# Interface edits in an antibody Fv against a transcriptional antiterminator

The target is a transcriptional antiterminator from Paraglaciecola.

Target sequence: MKCAEQDYIEIACLYKLRVELLTKNDSRIEGVARDTKYNAHKQECIVIETIERLESVPLDTIIAMRALETNPHFTLLTFSS

Starting Fv: VH: QVQLVQSGAEVKKPGASVKVSCKASGYTFTDHFMHWVRQAPGQGLEWIGKIDPEDGETHFNQKFEDRATLTVDRSTSTVYMELSSLRSEDTAVYYCAKAENLAMDYWGQGTTVTVSS VL: DIQMTQSPSSLSASVGDRVTITCRTSGNVYGYFAWYQQKPGKAPKLLIYNADNLEDAVPSRFSGSGSGTDYTLTISSLQPEDFATYYCQHAFNTPWTFGGGTKVEIK

Backbone model:
Amino acid sequence: MKCAEQDYIEIACLYKLRVELLTKNDSRIEGVARDTKYNAHKQECIVIETIERLESVPLDTIIAMRALETNPHFTLLTFSS
Amino acid sequence: QVQLVQSGAEVKKPGASVKVSCKASGYTFTDHFMHWVRQAPGQGLEWIGKIDPEDGETHFNQKFEDRATLTVDRSTSTVYMELSSLRSEDTAVYYCAKAENLAMDYWGQGTTVTVSS
Amino acid sequence: DIQMTQSPSSLSASVGDRVTITCRTSGNVYGYFAWYQQKPGKAPKLLIYNADNLEDAVPSRFSGSGSGTDYTLTISSLQPEDFATYYCQHAFNTPWTFGGGTKVEIK
């Protein structure tokens, strides 16, 4: 993930934006961006608060992030893949 | 200097299979999905499916799922598309294409497959 | 599957004209949208991704716009080398689907 792409991940977490993530396996994860953390396998993850649970999503599996609310930073971002 | 080089034209009879290769160079092969798209003569574009070269996971247009197979050889940076039980309707140019930004940013030159009795 | 209705199917225009090609989707694709140019005997070439992002080395006379179910490719000043067929494509979910194409002929 490029530096500019990581900046947008940090912005989403800083402002607690509601986002939809699209992952490599064509799964979608929707919720509030909370934080970034490393998992037990030393992969950096974004933590998404879904309706049911907190989900940790490895950054290198994310192919797109869509803002679910209007903000001055982005509407739709795509990453490599 | 991303480059996708496909195998040569094929002429097949109905009921046969065809296997088309796509050799990638100029980028990190395992970082990008490879897509396959076909175009019948005088027609538009039809998405067949995609493969993740890192683990070989595939996703198909359901129209092709029972006849199409995608495989990779990571050691040669090559993807293969096999289409079985060929019909005359499968006559088309078959393209491989590299994914980036949920789009196909580089395409192979195309492989013409002709199915005739 | 999301259906793509592209219009017009063909058009003729003069060098310097503003050309607009439209694509309507059967469901919301949320900006997961691309445009391609194809010249006879050649592979398609990516022009626009994410609805409005210009691909590197594509001339700035090309632009994309739209949201929801309505997307547009614009050529601000048509050039002789823009004679081609143009295709829209959504990437919201699988299968990816294409519009039927718009053949642009230069008068």

All structures and binding outcomes described here are computed, not measured.

## Light-chain aromatics and their heavy-chain counterparts

Round 1 makes L:Y32F in CDR-L1, where L:Tyr32 rests against target Ala64 and Leu76. (H: and L: mark the heavy and light chains, target residues are unprefixed, and each chain is numbered sequentially.) Carrying this edit, the binder is predicted to be severely impaired relative to the starting design, which remains the running best. No reliable pose emerges. Only a hydroxyl is removed, so that group probably matters, although the packing contacts do not explain why.

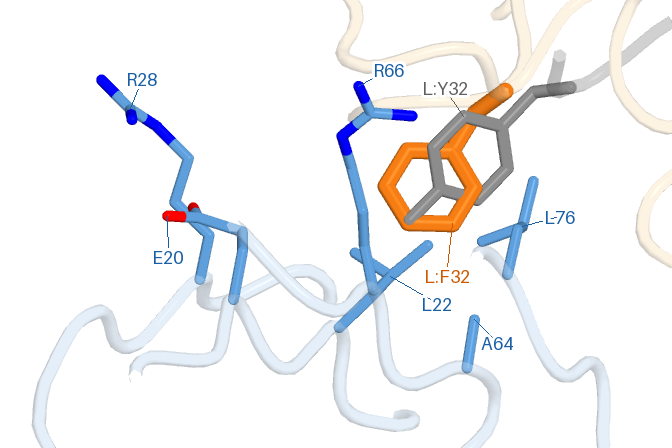
L:Y32F, with the old side chain gray, the new one orange, and target residues, including Ala64 and Leu76, blue. Here and below, any dashes link polar atoms that lie close in one sampled model; the text counts only contacts that most of the models share.

Round 2, H:F33N/L:Y30D, replaces rings that lie against Lys24 and Arg66, respectively. The computed binding call is a large loss, and the complex cannot be modelled with confidence. Short polar groups may cover these long basic side chains poorly.

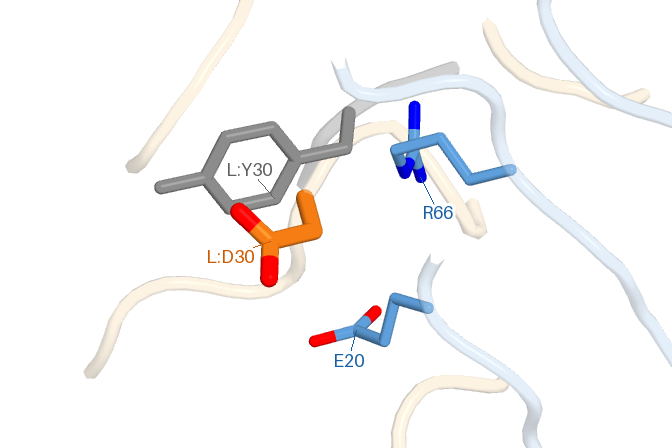
L:Y30D beside target Glu20 and Arg66.

Round 3 changes only the ring on Arg66, with L:Y30K. One would expect this variant to bind far more weakly than the running best. Its pose is uncertain. With either charge now disfavored here, loss of the ring is a plausible common cause.

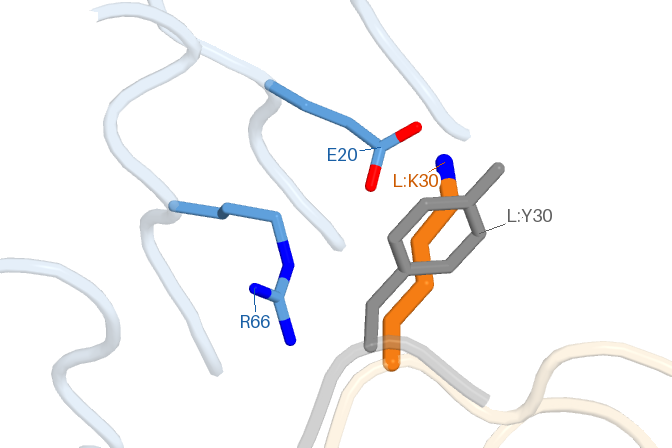
L:Y30K beside target Glu20 and Arg66.

## CDR-H2 and the light-chain loops

Round 4, H:E54W/L:T94W, replaces a glutamate salt-bridged to Lys24 and a threonine that grazes Asp26. The pair appears to impair predicted binding greatly. No dependable structure results; the lost charge pair or the bulk of two indoles could be responsible.

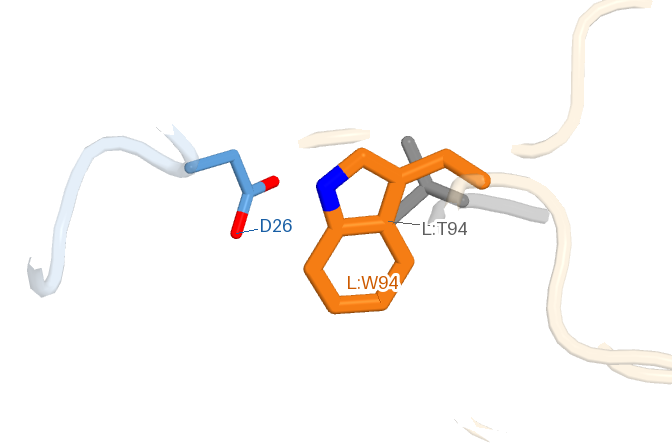
L:T94W near target Asp26, superimposed on the earlier design's pose.

Round 5, H:E57S/L:Y32F, alters a marginal contact with Asn25 and the tyrosine on Ala64 and Leu76. The substitutions sharply reduce predicted affinity and leave the pose unresolved. The tyrosine edit could account for this alone, so little is learned about the serine.

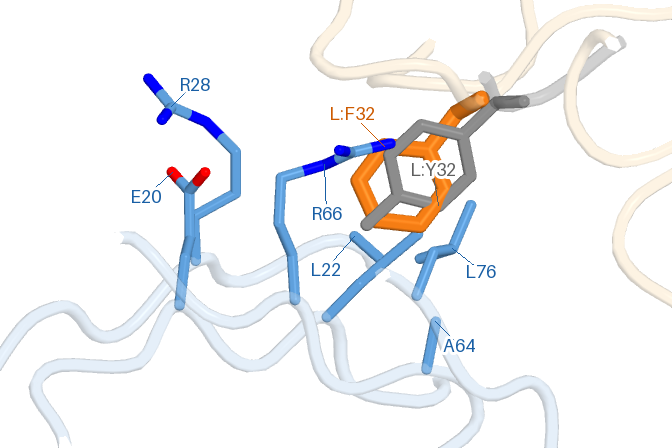
L:Y32F among target residues including Leu22, Ala64 and Leu76.

Round 6 makes H:D52A/L:F92W. H:Asp52 skims Lys24, while L:Phe92 lies against Arg28 and hydrogen-bonds to it through the backbone. With both edits, the binder is modelled as much weaker than the running best, with no trustworthy pose. The indole may be too large, or the aspartate may support its loop.

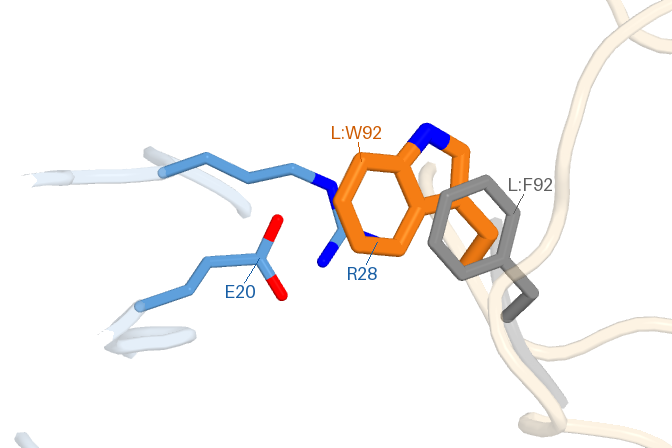
L:F92W beside target Glu20 and Arg28.

Round 7, L:G31P/L:N93G, changes residues in slight contact with Leu76 and Arg28, respectively. The predicted call is a heavy loss, and the binder cannot be placed reliably. Proline restricts a backbone and glycine loosens it, so either loop might change shape.

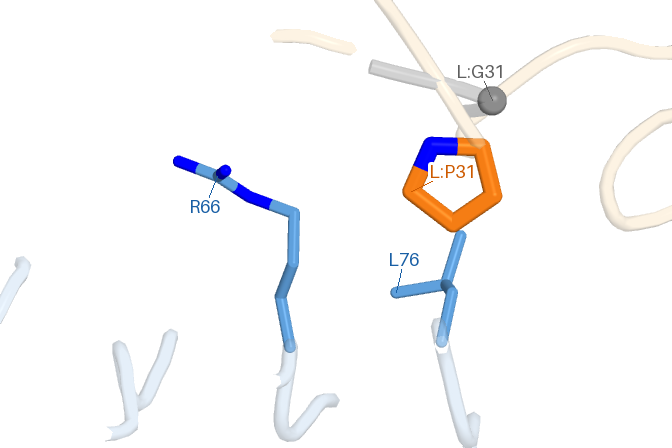
L:G31P near target Arg66 and Leu76, superimposed on the earlier design's pose.

Round 8, H:H59R/L:Y32F, replaces a histidine at the fringe of Lys24, Asn25 and Asp26, along with the tyrosine on Ala64 and Leu76. Far weaker binding is expected than for the running best. No credible pose is found, and the missing hydroxyl again obscures the effect of the accompanying edit.

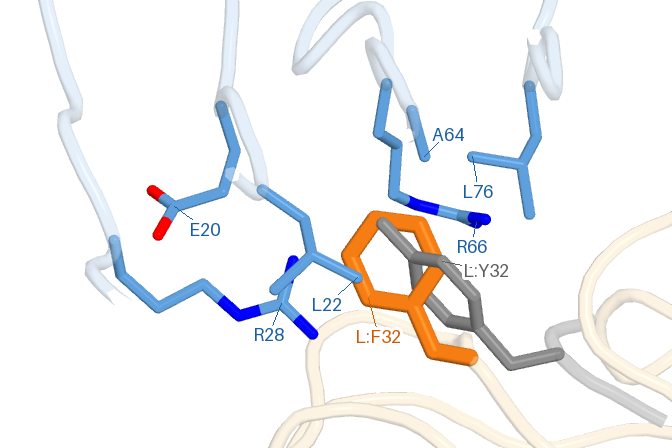
L:Y32F with target residues including Ala64, Arg66 and Leu76.

## Around the target's C-terminal stretch

Round 9 makes H:E100D/L:G31L, where H:Glu100 just reaches Ser81 and L:Gly31 just reaches Leu76. The pair appears to improve predicted binding and becomes the running best. H:Asp100 hydrogen-bonds to Ser80, and L:Leu31 settles against Thr75 and Leu76. The shorter acid may be better placed, and leucine may fill space that glycine leaves empty; their contributions are not separated.

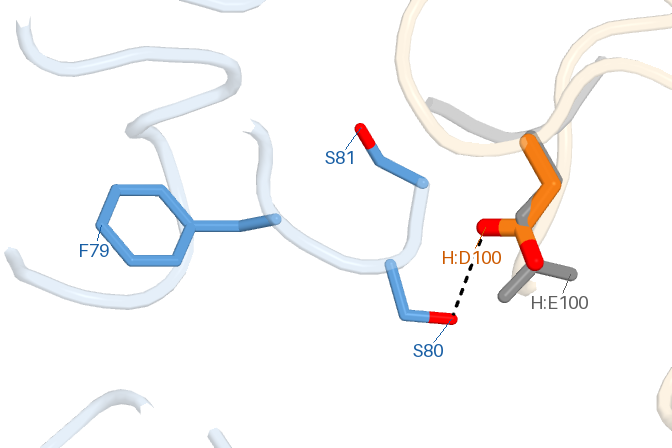
H:E100D beside target Phe79, Ser80 and Ser81.

Round 10, H:D31G/L:Y32F, changes an aspartate brushing Ser81 and the tyrosine on Ala64 and Leu76. The substitutions greatly reduce computed affinity. H:Gly31 still brushes Ser81 and L:Phe32 keeps both packing partners, so the contacts do not explain the drop. The recurring penalty suggests a role for the hydroxyl beyond packing.

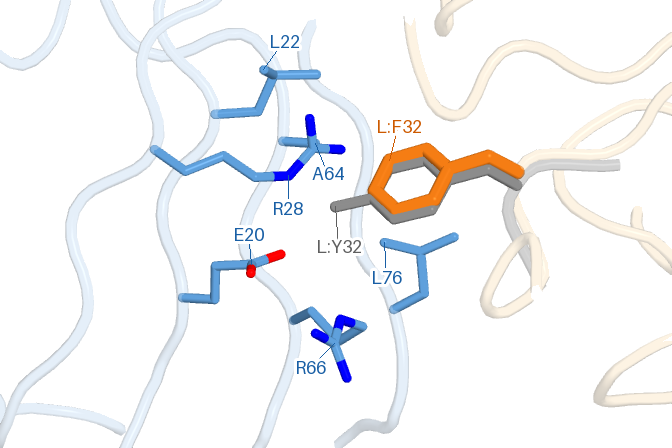
L:Y32F with target residues including Glu20, Arg28, Ala64 and Leu76.

Round 11, H:N101K, replaces a CDR-H3 asparagine that lies against Thr78 and hydrogen-bonds to it. Carrying lysine, the binder is improved in predicted binding, and this variant becomes the running best. H:Lys101 retains the packing and bonds to Thr78 through its backbone. The amide thus seems dispensable, and the longer aliphatic chain may cover this strand better.

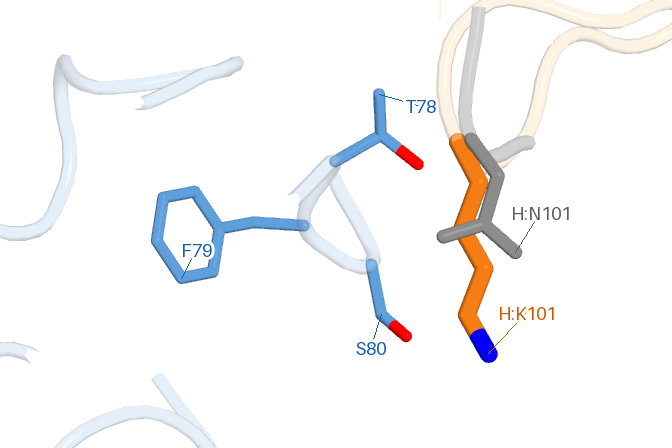
H:N101K beside target Thr78, Phe79 and Ser80.

Round 12 makes H:D31L/H:D100S. In the running best, H:Asp31 grazes Ser81, and H:Asp100 now only skirts Phe79, Ser80 and Ser81. The computed call is a loss. H:Leu31 stays peripheral, while H:Ser100 and H:His32 hydrogen-bond to the Ser80 backbone, H:His59 bonds to Asp26, and H:Lys101 meets Ser80. These additions do not explain the decline, which might reflect removing two negative charges or exposing a leucine.

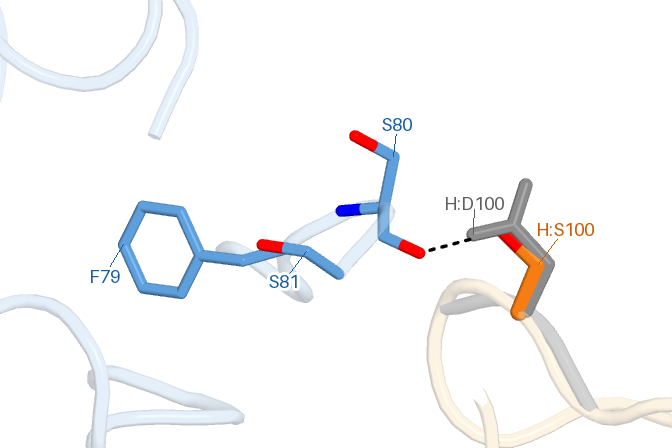
H:D100S beside target Phe79, Ser80 and Ser81.

Round 13, H:H32Q/L:Y49S, replaces a histidine resting on Ser81 and a framework tyrosine at the edge of Thr78. One would expect weaker binding than for the running best. Neither new residue holds a steady target contact. Hydrogen bonds appear from the H:Asp31 backbone to Ser81 and from H:His59 to Asp26, and H:Lys101 reaches Ser80, but these may not offset the two lost rings.

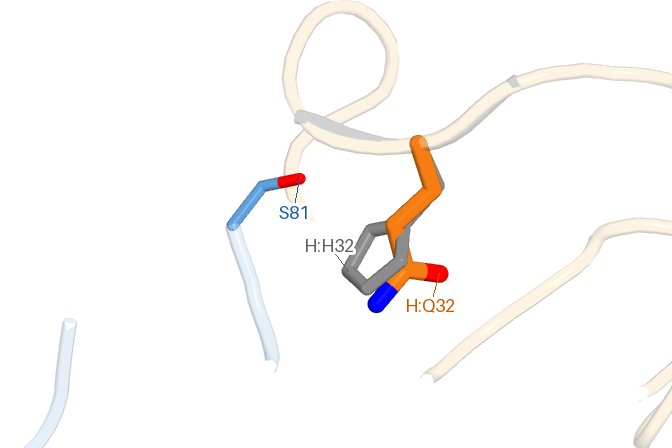
H:H32Q beside target Ser81.

## The Lys24–Arg28 segment and adjoining strands

Round 14, H:K50R, exchanges the lysine salt-bridged to Asp26. The edit appears to have essentially no effect on predicted binding and is not carried forward. H:Arg50 preserves the bridge, and L:Thr94 gains a hydrogen bond to Asp26. Positive charge probably matters more here than exact shape.

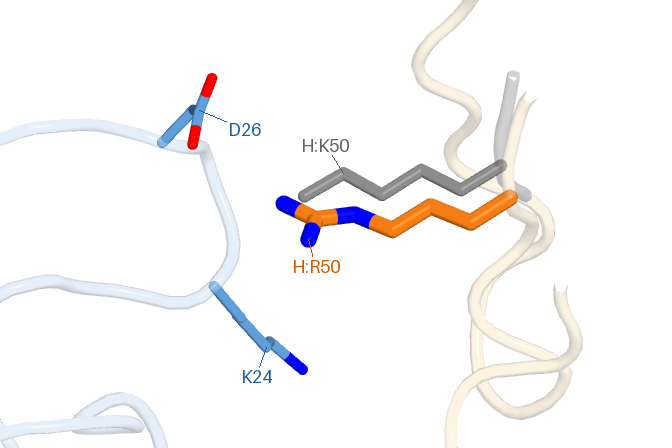
H:K50R beside target Lys24 and Asp26.

Round 15, H:F33Y/L:Y30L, changes the rings on Lys24 and Arg66. The substitutions reduce modelled affinity by a wide margin. H:Tyr33 makes only glancing contact with Lys24, Asn25, Ile63 and Ser81, while L:Leu30 stays against Arg66. Elsewhere, H:Leu102 gains packing with Ile63 and L:Thr94 bonds to Asp26. The added hydroxyl may dislodge the heavy-chain ring, or leucine may be a poor substitute for a flat aromatic face.

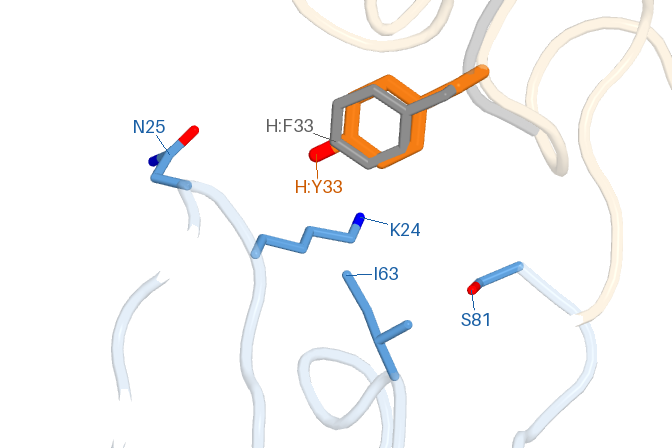
H:F33Y among target Lys24, Asn25, Ile63 and Ser81.

Round 16, H:F33R/L:Y32R, replaces the ring on Lys24 and the ring on Ala64 and Leu76. Carrying both arginines, the binder is predicted to be greatly impaired relative to the running best. No convincing pose remains. Positive charge plausibly suits neither a lysine neighbor nor a nonpolar patch.

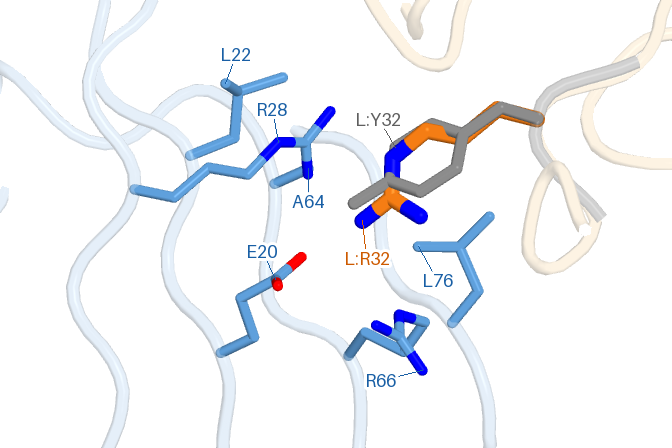
L:Y32R superimposed on the earlier design's pose, with target residues including Ala64, Arg66 and Leu76.

Round 17 makes L:Y49L/L:F92Y. L:Tyr49 lightly contacts Thr78, and L:Phe92 holds Arg28 by packing and a backbone hydrogen bond. The computed call is a gain, making this variant the running best. Both new residues keep those contacts, and H:Lys101 now also lies against Phe79. The smaller leucine may let CDR-H3 settle, or the new hydroxyl may suit the polar surroundings of Arg28; neither edit is tested alone.

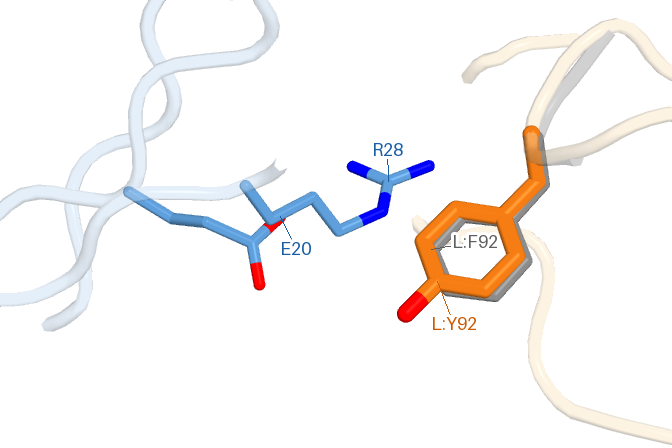
L:F92Y beside target Glu20 and Arg28.

## The complete interface

The overall best carries H:E100D/H:N101K/L:G31L/L:Y49L/L:F92Y. It has a confidently modelled interface and is predicted to bind far better than the start.

Final Fv: VH: QVQLVQSGAEVKKPGASVKVSCKASGYTFTDHFMHWVRQAPGQGLEWIGKIDPEDGETHFNQKFEDRATLTVDRSTSTVYMELSSLRSEDTAVYYCAKADKLAMDYWGQGTTVTVSS VL: DIQMTQSPSSLSASVGDRVTITCRTSGNVYLYFAWYQQKPGKAPKLLILNADNLEDAVPSRFSGSGSGTDYTLTISSLQPEDFATYYCQHAYNTPWTFGGGTKVEIK

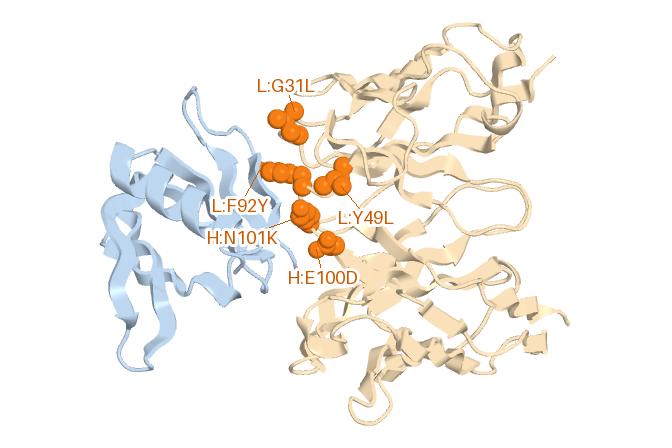
The final complex, with the target pale blue, the binder pale orange, and side chains that differ from the start as orange spheres.

The predictions favor close coverage of the target from Thr75 to Ser81. Aliphatic chains supply much of it: L:Leu31 on Thr75, H:Lys101 on Thr78 and Phe79, and H:Leu102 between Thr78 and Leu22, with H:His32 covering Ser81. Short polar side chains add hydrogen bonds, from H:Asp100 to Ser80 and L:Asn50 to Thr78. The H:Lys101 backbone bonds to Thr78 and Phe79, and the H:Phe33 backbone to Ser81.

They also favor aromatic rings against the target's basic residues, with H:Phe33 on Lys24, L:Tyr30 on Arg66 and L:Tyr92 on Arg28. L:Tyr32, hydroxyl included, is preferred over Ala64 and Leu76, and either H:Lys50 or H:Arg50 serves opposite Asp26.

The clearest edits to avoid are L:Y32F and L:Y30K, each disfavored alone. Paired edits also argue, less directly, against replacing H:Phe33 or H:His32, removing the heavy-chain loops' acidic groups, introducing tryptophan, or putting proline or glycine into the light-chain loops. Extra hydrogen bonds do not by themselves ensure better predicted binding.